Redesigning an antibody against a bacterial peroxiredoxin

The starting design was an antibody Fv bound, in the model, to a Bacteroidota peroxiredoxin, or possibly one domain of it. All structures and binding effects here were computed, not measured in a laboratory.

Starting design: VH: QVQLVQSGAEVKKPGSSVKVSCKASGYISKMDYIHWVRQAPGQGLEWIGVIDLNEDLKAYNQKFKGRATITADKSTSTAYMELSSLRSEDTAVYYCARRKYVEGEFTRYFSVWGQGTLVTVSS VL: QIQLTQSPSSLSASVGDRVTITCSASSSLSYIYWYQQKPGKAPKAWIYKTSNLASGVPSRFSGSGSGTDYTLTISSLQPEDFATYYCQQNDTAPRTFGGGTKVEIK

Target: MAKLTIGLSSGSIDKLTGAGVMMTGAAADDYEIEVYVLLTAARAFIKGNETLTDSVVEYPAHREYMIDKLNELNTPSWYEFFEQAKEFTDVKIYICSLAGKLWGGEKKEDFVDIVDGLCGIGQYLDAANEADLHINI

Structure prediction before any mutation:
């Protein structure tokens, strides 16, 4: 079974939605997936923050347009894409400890239900070295 | 309230195939998926696979990959599970099941089950 | 795949007894799920995310545990509680179930 490792470096909805699309595509191709939530991305995974729509990286003046369009197209939220991937393949999501602490999360219970655990950066680097495909987004 | 209604019992010979249907009625959210689980007589439960009724995404337990085919007909809200090259050990009750979707809560347990379909493979 | 070992495989107890069923996993889990099944019927969701009772489940039932060791407890067994109880994990594909614990009333 092929392995995809994703390093998430951004918590903006455009980046997280893109990651979600990649994950569901990989699930359809029988990848197992490990996601490593780094630094600023960890903010989105704090319990309650998964619904925030306050940030996009590309074309920030089009934030409301993008949100409205995704809703019009009945597109799953980034969190719903991540949930979908976990339903259709083996997905593990880890919060790097420093990243979690930056946003007030210290224990697994501080994060959204899809989070499987905390990790150090060494675990991410090892996973990336062992993966058949590694993407940082 | 969603209900899952399955096709009737079947008696099959070894080497043949069976196709079980599972019709979902009532409200179905975009995040609802149909799982297939079987139970041999006097035995425990075994997960076969899952399908998205809306987007035709699917996944299989590796034990059944190559013999099980899960499909869906979105227009009738019906999922199907076909098992080929049947053996006597495939005799079981086959269930379809789904989780209840609750926005903002990630739950992965089967809260709604079909009534079960007995498939008997006699040599 | 993750193996779930339930103990005991069956038990007989009197009405009013405290009953404990265990589920041991071959690797650490985030959560365990429990189902009740009566003869000739589909399983019913009973306990989700280790300790939360499904709708309509009596308060005499409780769930606990972490890591690899989980329990379902009935504080005072009632006649309607005789059934087979299965644990389930969803941490690692394929989703797996325990072998079941049959609870019989003396």
């Amino acid at each position: 079974m092929a392995k995809l490792t994703i390093g998430l470096s951004s918590g903006s909805i455009d980046k997280l939605t893109g990651a979600g699309v990649m994950m569901t595509g990989a699930a359809a191709d029988d990848y197992e997936i490990e996601v490593y939530v780094l630094l600023t991305a960890a903010r989105a995974f704090i319990k309650g923050n998964e619904t925030l729509t306050d940030s996009v990286v590309e074309y920030p003046a089009h934030r409301e347009y993008m949100i409205d369009k995704l809703n019009e197209l009945n597109t799953p939220s980034w969190y719903e894409f991540f949930e979908q991937a976990k339903e259709f393949t083996d997905v593990k999501i880890y919060i790097c400890s420093l990243a979690g602490k930056l946003w007030g999360g210290e224990k697994k219970e501080d994060f959204v239900d899809i989070v499987d655990g905390l990790c150090g950066i060494g675990q991410y680097l090892d996973a990336a070295n062992e993966a058949d495909l590694h993407i940082n987004i | 309230q969603v209900q899952l209604v399955q096709s009737g019992a079947e008696v099959k010979k070894p080497g043949s195939s069976v196709k079980v249907s599972c019709k979902a009625s009532g409200y179905i959210s975009k995040m609802d998926y149909i799982h297939w689980v079987r139970q041999a007589p006097g035995q425990g439960l075994e997960w076969i696979g899952v399908i998205d009724l809306n987007e035709d995404l699917k996944a299989y337990n590796q034990k059944f990959k190559g013999r099980a085919t899960i499909t869906a007909d979105k227009s009738t809200s019906t999922a199907y599970m076909e098992l080929s090259s049947l053996r006597s050990e495939d005799t079981a009750v086959y269930y379809c099941a789904r989780r209840k979707y609750v926005e903002g809560e990630f739950t992965r347990y089967f809260s709604v089950w079909g009534q079960g379909t007995l498939v008997t493979v006699s040599s | 795949q993750i193996q779930l070992t339930q103990s005991p495989s069956s038990l007989s107890a009197s009405v009013g007894d405290r009953v404990t069923i265990t589920c041991s996993a071959s690797s650490s889990l985030s959560y365990i799920y429990w189902y009740q099944q009566k003869p000739g019927k589909a399983p019913k969701a009973w306990i989700y995310k280790t300790s939360n009772l499904a709708s309509g489940v009596p308060s005499r039932f409780s769930g606990s545990g972490s890591g690899t060791d989980y329990t379902l407890t009935i504080s005072s067994l009632q006649p309607e509680d005789f059934a087979t109880y299965y644990c389930q994990q969803n941490d690692t594909a394929p989703r797996t179930f325990g072998g079941g614990t049959k609870v019989e009333i003396k």

HC and LC mark the antibody's heavy and light chain residues, numbered sequentially along each chain. Residues without either label belong to the target.

The heavy chain sat against a target helix. HC Tyr33, HC Val50, HC Asp52, HC Leu57 and HC Ala59 surrounded Phe88, while neighboring Glu87 took a hydrogen bond from HC His35 and salt bridges from HC Arg108 and LC Arg95. Further out, HC Lys30 paired with Glu80, and LC Lys49 with Asp113.

1. LC Ala93→Leu was predicted to improve binding. In CDR-L3, alanine had only grazed Asp90. Leucine rested against Thr89 and made a backbone hydrogen bond to Asp90, suggesting that the larger side chain seated the loop more firmly. This mutant became the running best.

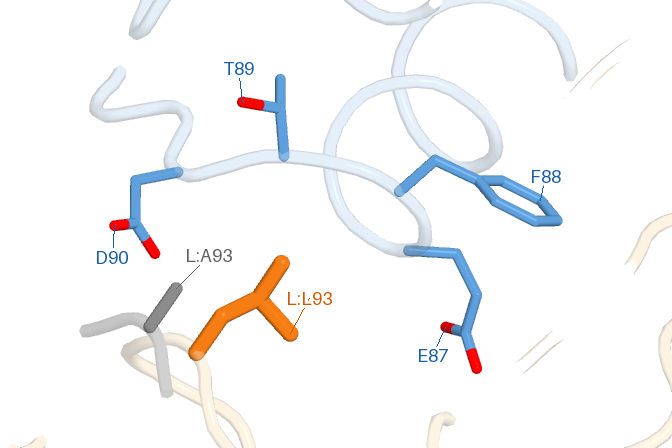
LC Ala93→Leu near Thr89 and Asp90, with the old side chain gray, the new one orange and target residues blue. Each close-up shows one of several predicted models, with close polar atoms joined by dashes; only those that persist from model to model count as bonds in the text.

2. Computationally, the mutant carrying HC Tyr101→Arg + HC Glu105→His + HC Phe106→Leu bound more favorably than the running best. In CDR-H3, arginine traded tyrosine's hydrogen bond to Glu80 for a salt bridge with Glu83. Histidine hydrogen-bonded to Glu50 and touched Tyr79, where glutamate had lacked a steady partner. Leucine gave up phenylalanine's Tyr79 contact but made a backbone hydrogen bond to Glu83. Although HC Lys30 lost its salt bridge, a more positive loop plausibly suited this acidic patch. All three mutations were kept.

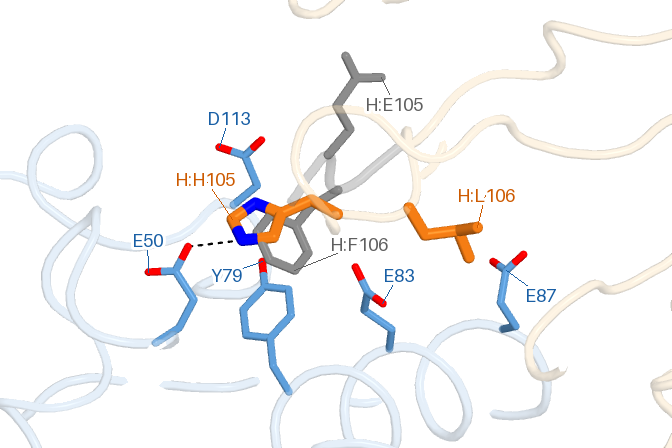
HC Glu105→His + HC Phe106→Leu, with Glu50, Tyr79 and Glu83.

3. Between the running best and HC Ile51→Trp + HC Asp52→Tyr + HC Leu106→Arg, the better predicted binder was the running best, by far. HC Asp52 had touched Phe88 and hydrogen-bonded to Gln84. Two bulky rings may have crowded CDR-H2, but the mutant could not be placed reliably, so the cause remained unclear.

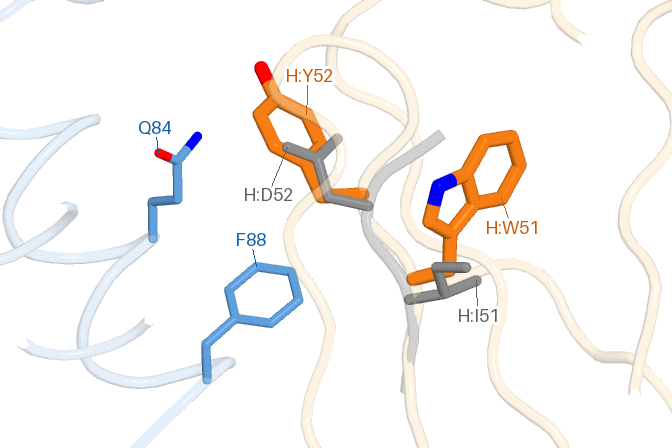
HC Ile51→Trp + HC Asp52→Tyr, with Gln84 and Phe88.

4. HC Ile28→Thr + LC Ser30→Asn + LC Asn90→Glu gave what was expected to be a better binder than the running best. In CDR-L1, serine had only brushed Lys108 and Asp116. Asparagine leaned on the former and hydrogen-bonded to the latter, while LC Tyr31 gained a hydrogen bond to Lys108. The other two positions made no lasting target contact, though indirect contributions remained possible. All three mutations were carried forward.

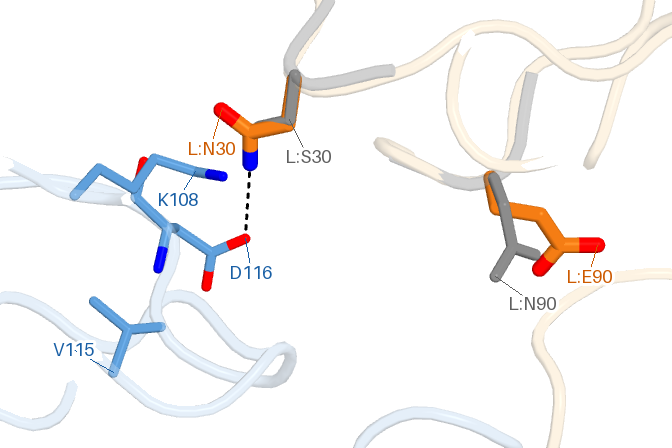
LC Ser30→Asn + LC Asn90→Glu, with Lys108, Val115 and Asp116.

5. LC Tyr31→Arg was predicted to make no real difference to binding. Arginine replaced the hydrogen bond to Lys108 with one to the Asp113 backbone, but brought its positive charge close to that lysine. Gains and losses may have canceled, and the running best stood.

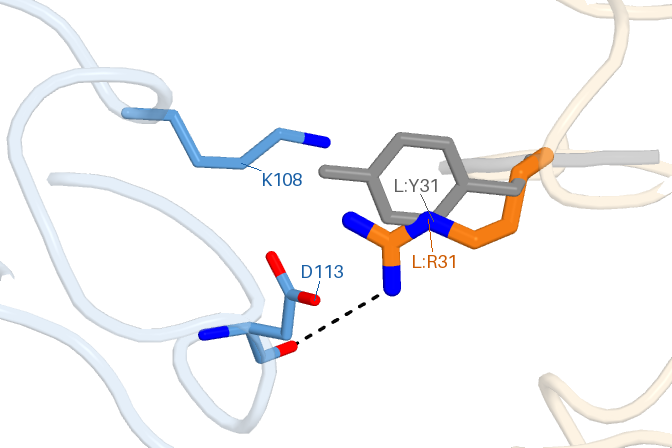
LC Tyr31→Arg, with Lys108 and Asp113.

6. In the model, the antibody carrying LC Thr92→Lys bound comparably to the running best. Both side chains merely skimmed Asp90, and the added charge found no salt bridge. The mutation was not kept.

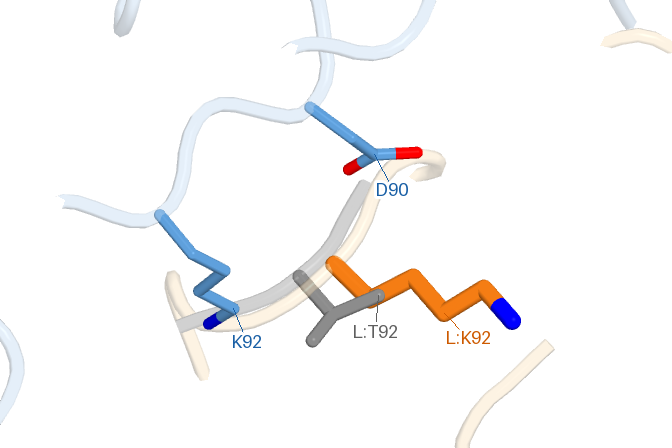
LC Thr92→Lys, with target Asp90 and Lys92.

7. Of the running best and HC Lys58→Val + HC Ala59→Trp + LC Tyr31→Glu, the running best was predicted to bind far better. The new contacts looked attractive: tryptophan hydrogen-bonded to target Asp30, and glutamate formed a salt bridge with Lys108. However, LC Lys49 ended up near the like charge of Lys47, hinting that extra bulk beside Phe88 had shifted the fit.

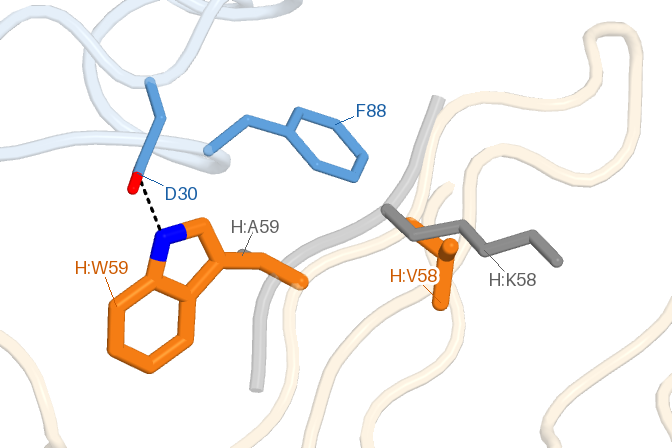
HC Lys58→Val + HC Ala59→Trp, with target Asp30 and Phe88.

8. HC His35→Asn + HC Val50→His + LC Asp91→Gln was expected to be a far poorer binder than the running best. The original residues had engaged Glu87, Phe88 and target Lys92, respectively. No trustworthy complex emerged, so disruption of these central contacts was only a plausible explanation.

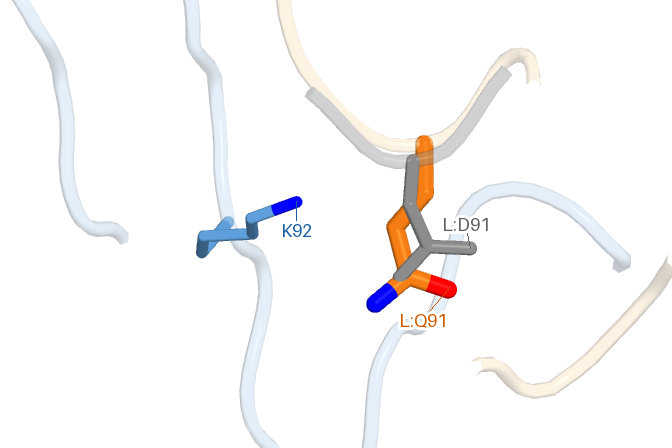
LC Asp91→Gln near target Lys92, overlaid on the earlier design's pose.

9. HC Lys58→Thr + LC Asp91→Glu + LC Thr92→Lys left predicted binding essentially unchanged. The longer glutamate preserved the backbone hydrogen bond to target Lys92 and added a salt bridge with it. LC Asn30 lost its bond to Asp116, perhaps offsetting the gain. The mutant was set aside.

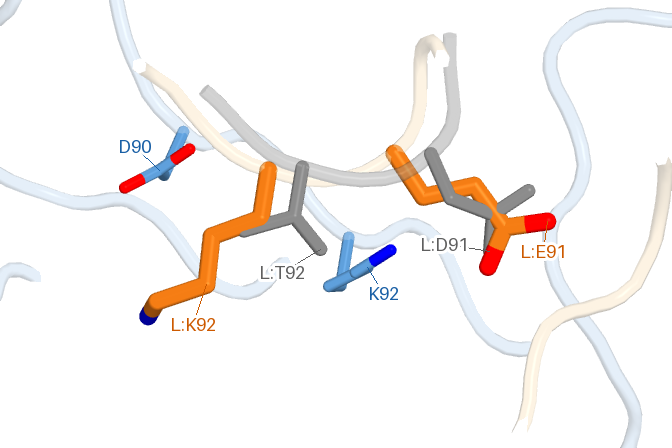
LC Asp91→Glu + LC Thr92→Lys, with target Asp90 and Lys92.

10. Computationally, HC Met31→Leu + HC Leu57→Met + HC Lys58→Thr bound about as well as the running best. HC Leu31 stayed on Pro76 and exchanged Gln84 for Glu80. HC Met57 also left Gln84, reaching Thr24 and Ala27 while holding Ala28 and Phe88. This looked like an even trade in packing, and nothing was adopted.

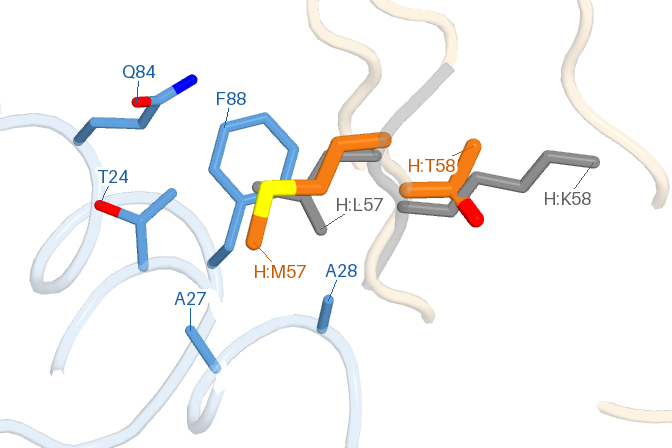
HC Leu57→Met + HC Lys58→Thr, with Thr24, Ala27, Ala28 and Phe88.

11. Between the running best and HC Lys30→Arg + HC Leu57→Met + LC Leu93→His, neither was predicted to bind better. Arginine turned glancing contacts into bonds with Asn74 and Glu80, methionine again reached Thr24, and histidine hydrogen-bonded to the backbone of Lys86 and Thr89. Losing the bond from LC Asn30 to Asp116, or stripping water from polar groups, may have absorbed the benefit. The running best stayed.

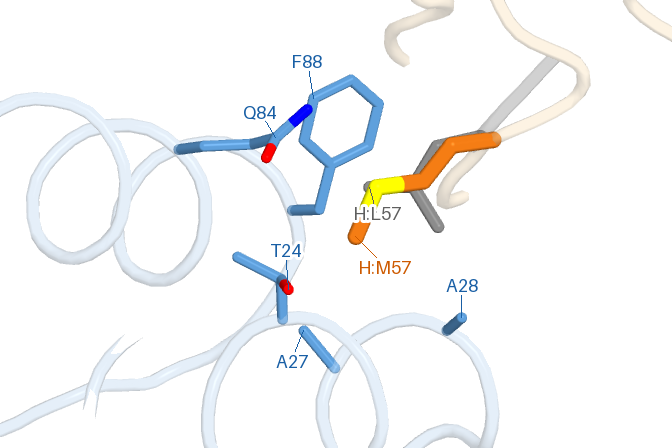
HC Leu57→Met, with Thr24, Ala27, Gln84 and Phe88.

12. HC Glu55→Lys + HC His105→Phe + HC Arg108→Tyr was predicted to be a much weaker binder than the running best. Lysine gained a hydrogen bond to Gln84, but phenylalanine lost histidine's hold on Glu50 and Tyr79, and tyrosine replaced the Glu87 salt bridge with a hydrogen bond to Glu83. HC Arg101 and HC Leu106 also lost their bonds to Glu83, suggesting that CDR-H3's polar network had unraveled.

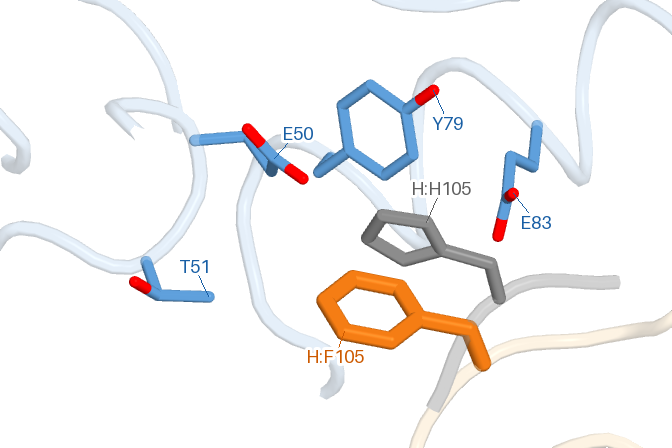
HC His105→Phe, with Glu50, Tyr79 and Glu83.

13. HC Tyr33→Phe had no appreciable effect on computed binding. Either ring lay against Gln84, Glu87 and Phe88, so the hydroxyl at this CDR-H1 position appeared dispensable. Tyrosine was retained.

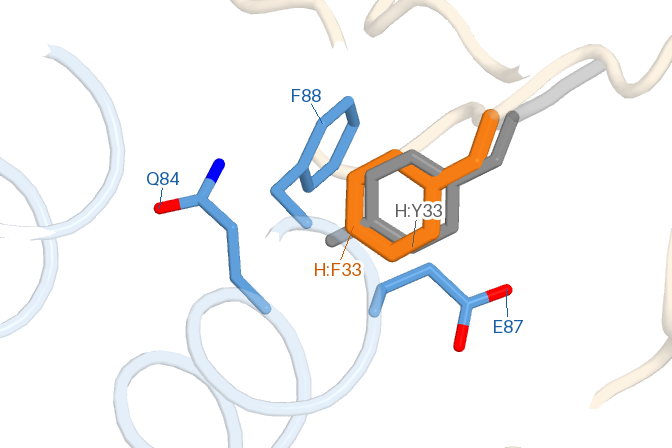
HC Tyr33→Phe, with Gln84, Glu87 and Phe88.

14. In the model, the antibody carrying HC Ala59→Trp alone bound far less favorably than the running best. Tryptophan touched Phe88 as alanine had, but LC Lys49 again approached Lys47. The site seemed too tight for a large ring, and this mutation could by itself have explained mutant 7.

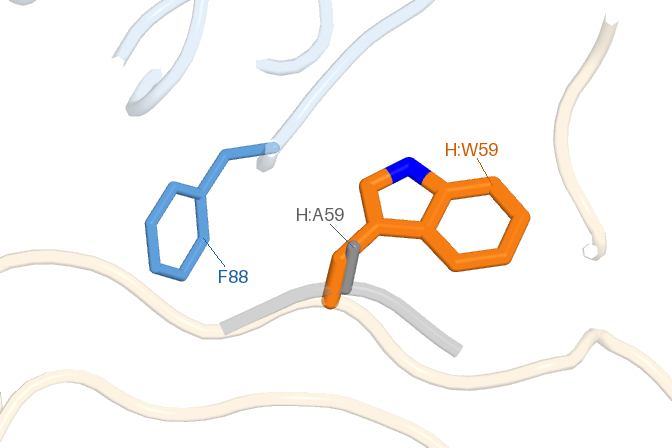
HC Ala59→Trp, with Phe88.

15. Of the running best and HC Leu57→Met + LC Thr92→Lys + LC Leu93→His, neither had the predicted edge. Methionine added Ala27, histidine again bonded to the backbone of Lys86 and Thr89, and lysine stayed peripheral. The contacts did not explain why these additions brought no gain. None was carried forward.

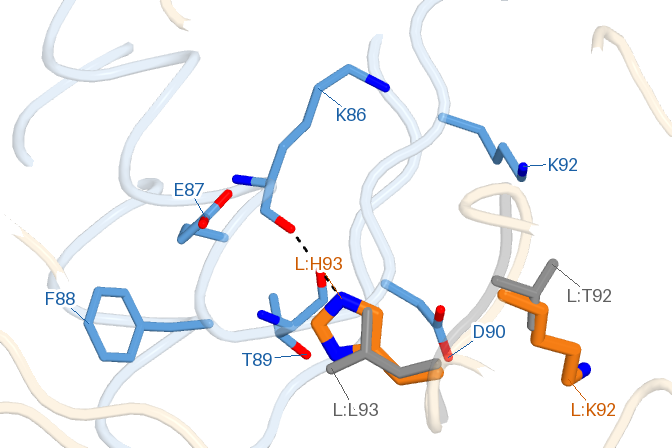
LC Thr92→Lys + LC Leu93→His, with Lys86, Phe88, Thr89 and Asp90.

16. HC Tyr33→Gln + HC Val50→Ile + LC Tyr31→Ile was expected to be a poorer binder than the running best. Glutamine kept Phe88 but lost the ring's contacts with Gln84 and Glu87, while CDR-L1 lost its hydrogen bonds to Lys108 and Asp116. New contacts, including HC Ile50 against Glu87, apparently did not compensate.

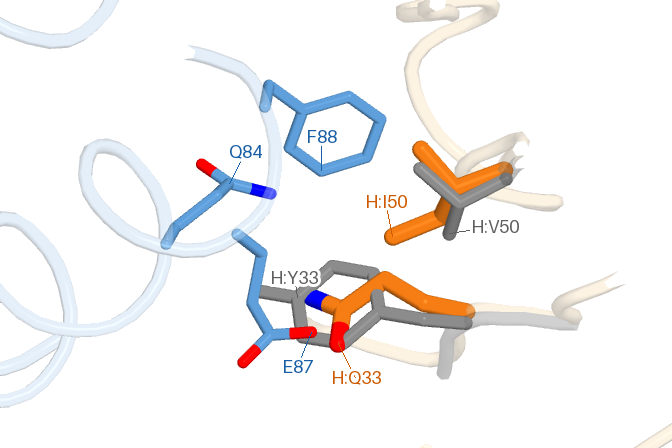
HC Tyr33→Gln + HC Val50→Ile, with Gln84, Glu87 and Phe88.

17. LC Thr92→Val made little difference to predicted binding. Like the similarly sized threonine, valine scarcely reached Asp90, consistent with a position that contributed little. It was not kept.

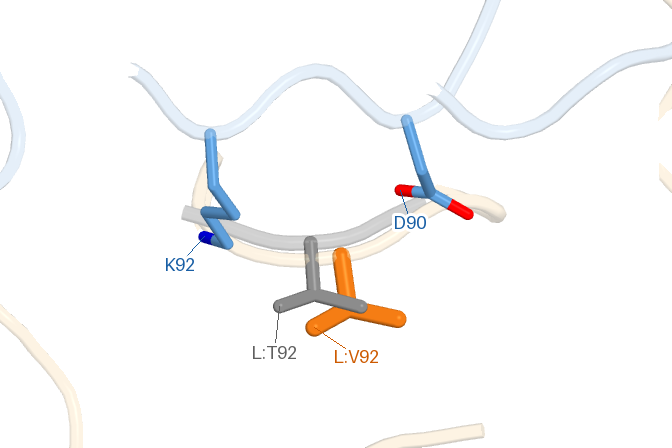
LC Thr92→Val, with target Asp90 and Lys92.

The best design overall was mutant 4, which had a confidently modeled interface and was predicted to bind far better than the start. It carried HC Ile28→Thr + HC Tyr101→Arg + HC Glu105→His + HC Phe106→Leu + LC Ser30→Asn + LC Asn90→Glu + LC Ala93→Leu.

Final design: VH: QVQLVQSGAEVKKPGSSVKVSCKASGYTSKMDYIHWVRQAPGQGLEWIGVIDLNEDLKAYNQKFKGRATITADKSTSTAYMELSSLRSEDTAVYYCARRKRVEGHLTRYFSVWGQGTLVTVSS VL: QIQLTQSPSSLSASVGDRVTITCSASSSLNYIYWYQQKPGKAPKAWIYKTSNLASGVPSRFSGSGSGTDYTLTISSLQPEDFATYYCQQEDTLPRTFGGGTKVEIK

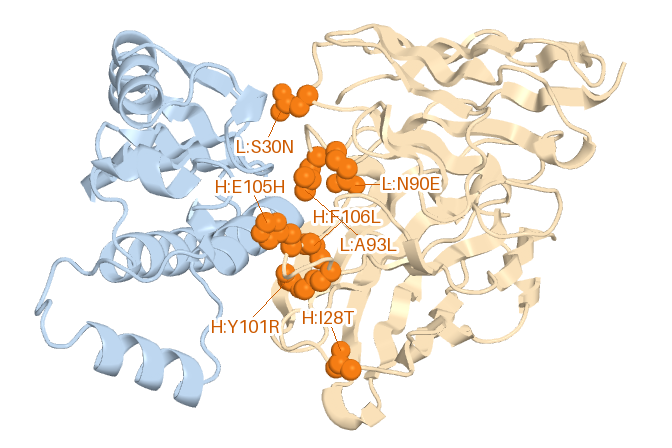
The final complex, with the target pale blue, the antibody pale orange and side chains changed from the start as orange spheres.

The predictions favored a binder built around Glu87 and Phe88. Phe88 suited a snug pocket: an aromatic ring at HC 33, valine at HC 50, aspartate at HC 52, leucine or methionine at HC 57, and a small residue at HC 59. Glu87 suited positive charges and hydrogen bond donors, supplied by HC His35, HC Arg99, HC Arg108 and LC Arg95.

Around that core, the favored design met Glu83 with HC Arg101, Glu50 with HC His105, and Asp113 with LC Lys49. It placed hydrogen-bonding side chains at LC 30 and LC 31, and leucine at LC 93, where histidine also appeared acceptable. The predictions argued against tryptophan at HC 59, and against combinations that added bulk around Phe88, stripped CDR-H3 of its polar contacts, or removed the rings at both HC 33 and LC 31. Extra contacts at the rim often brought no computed gain.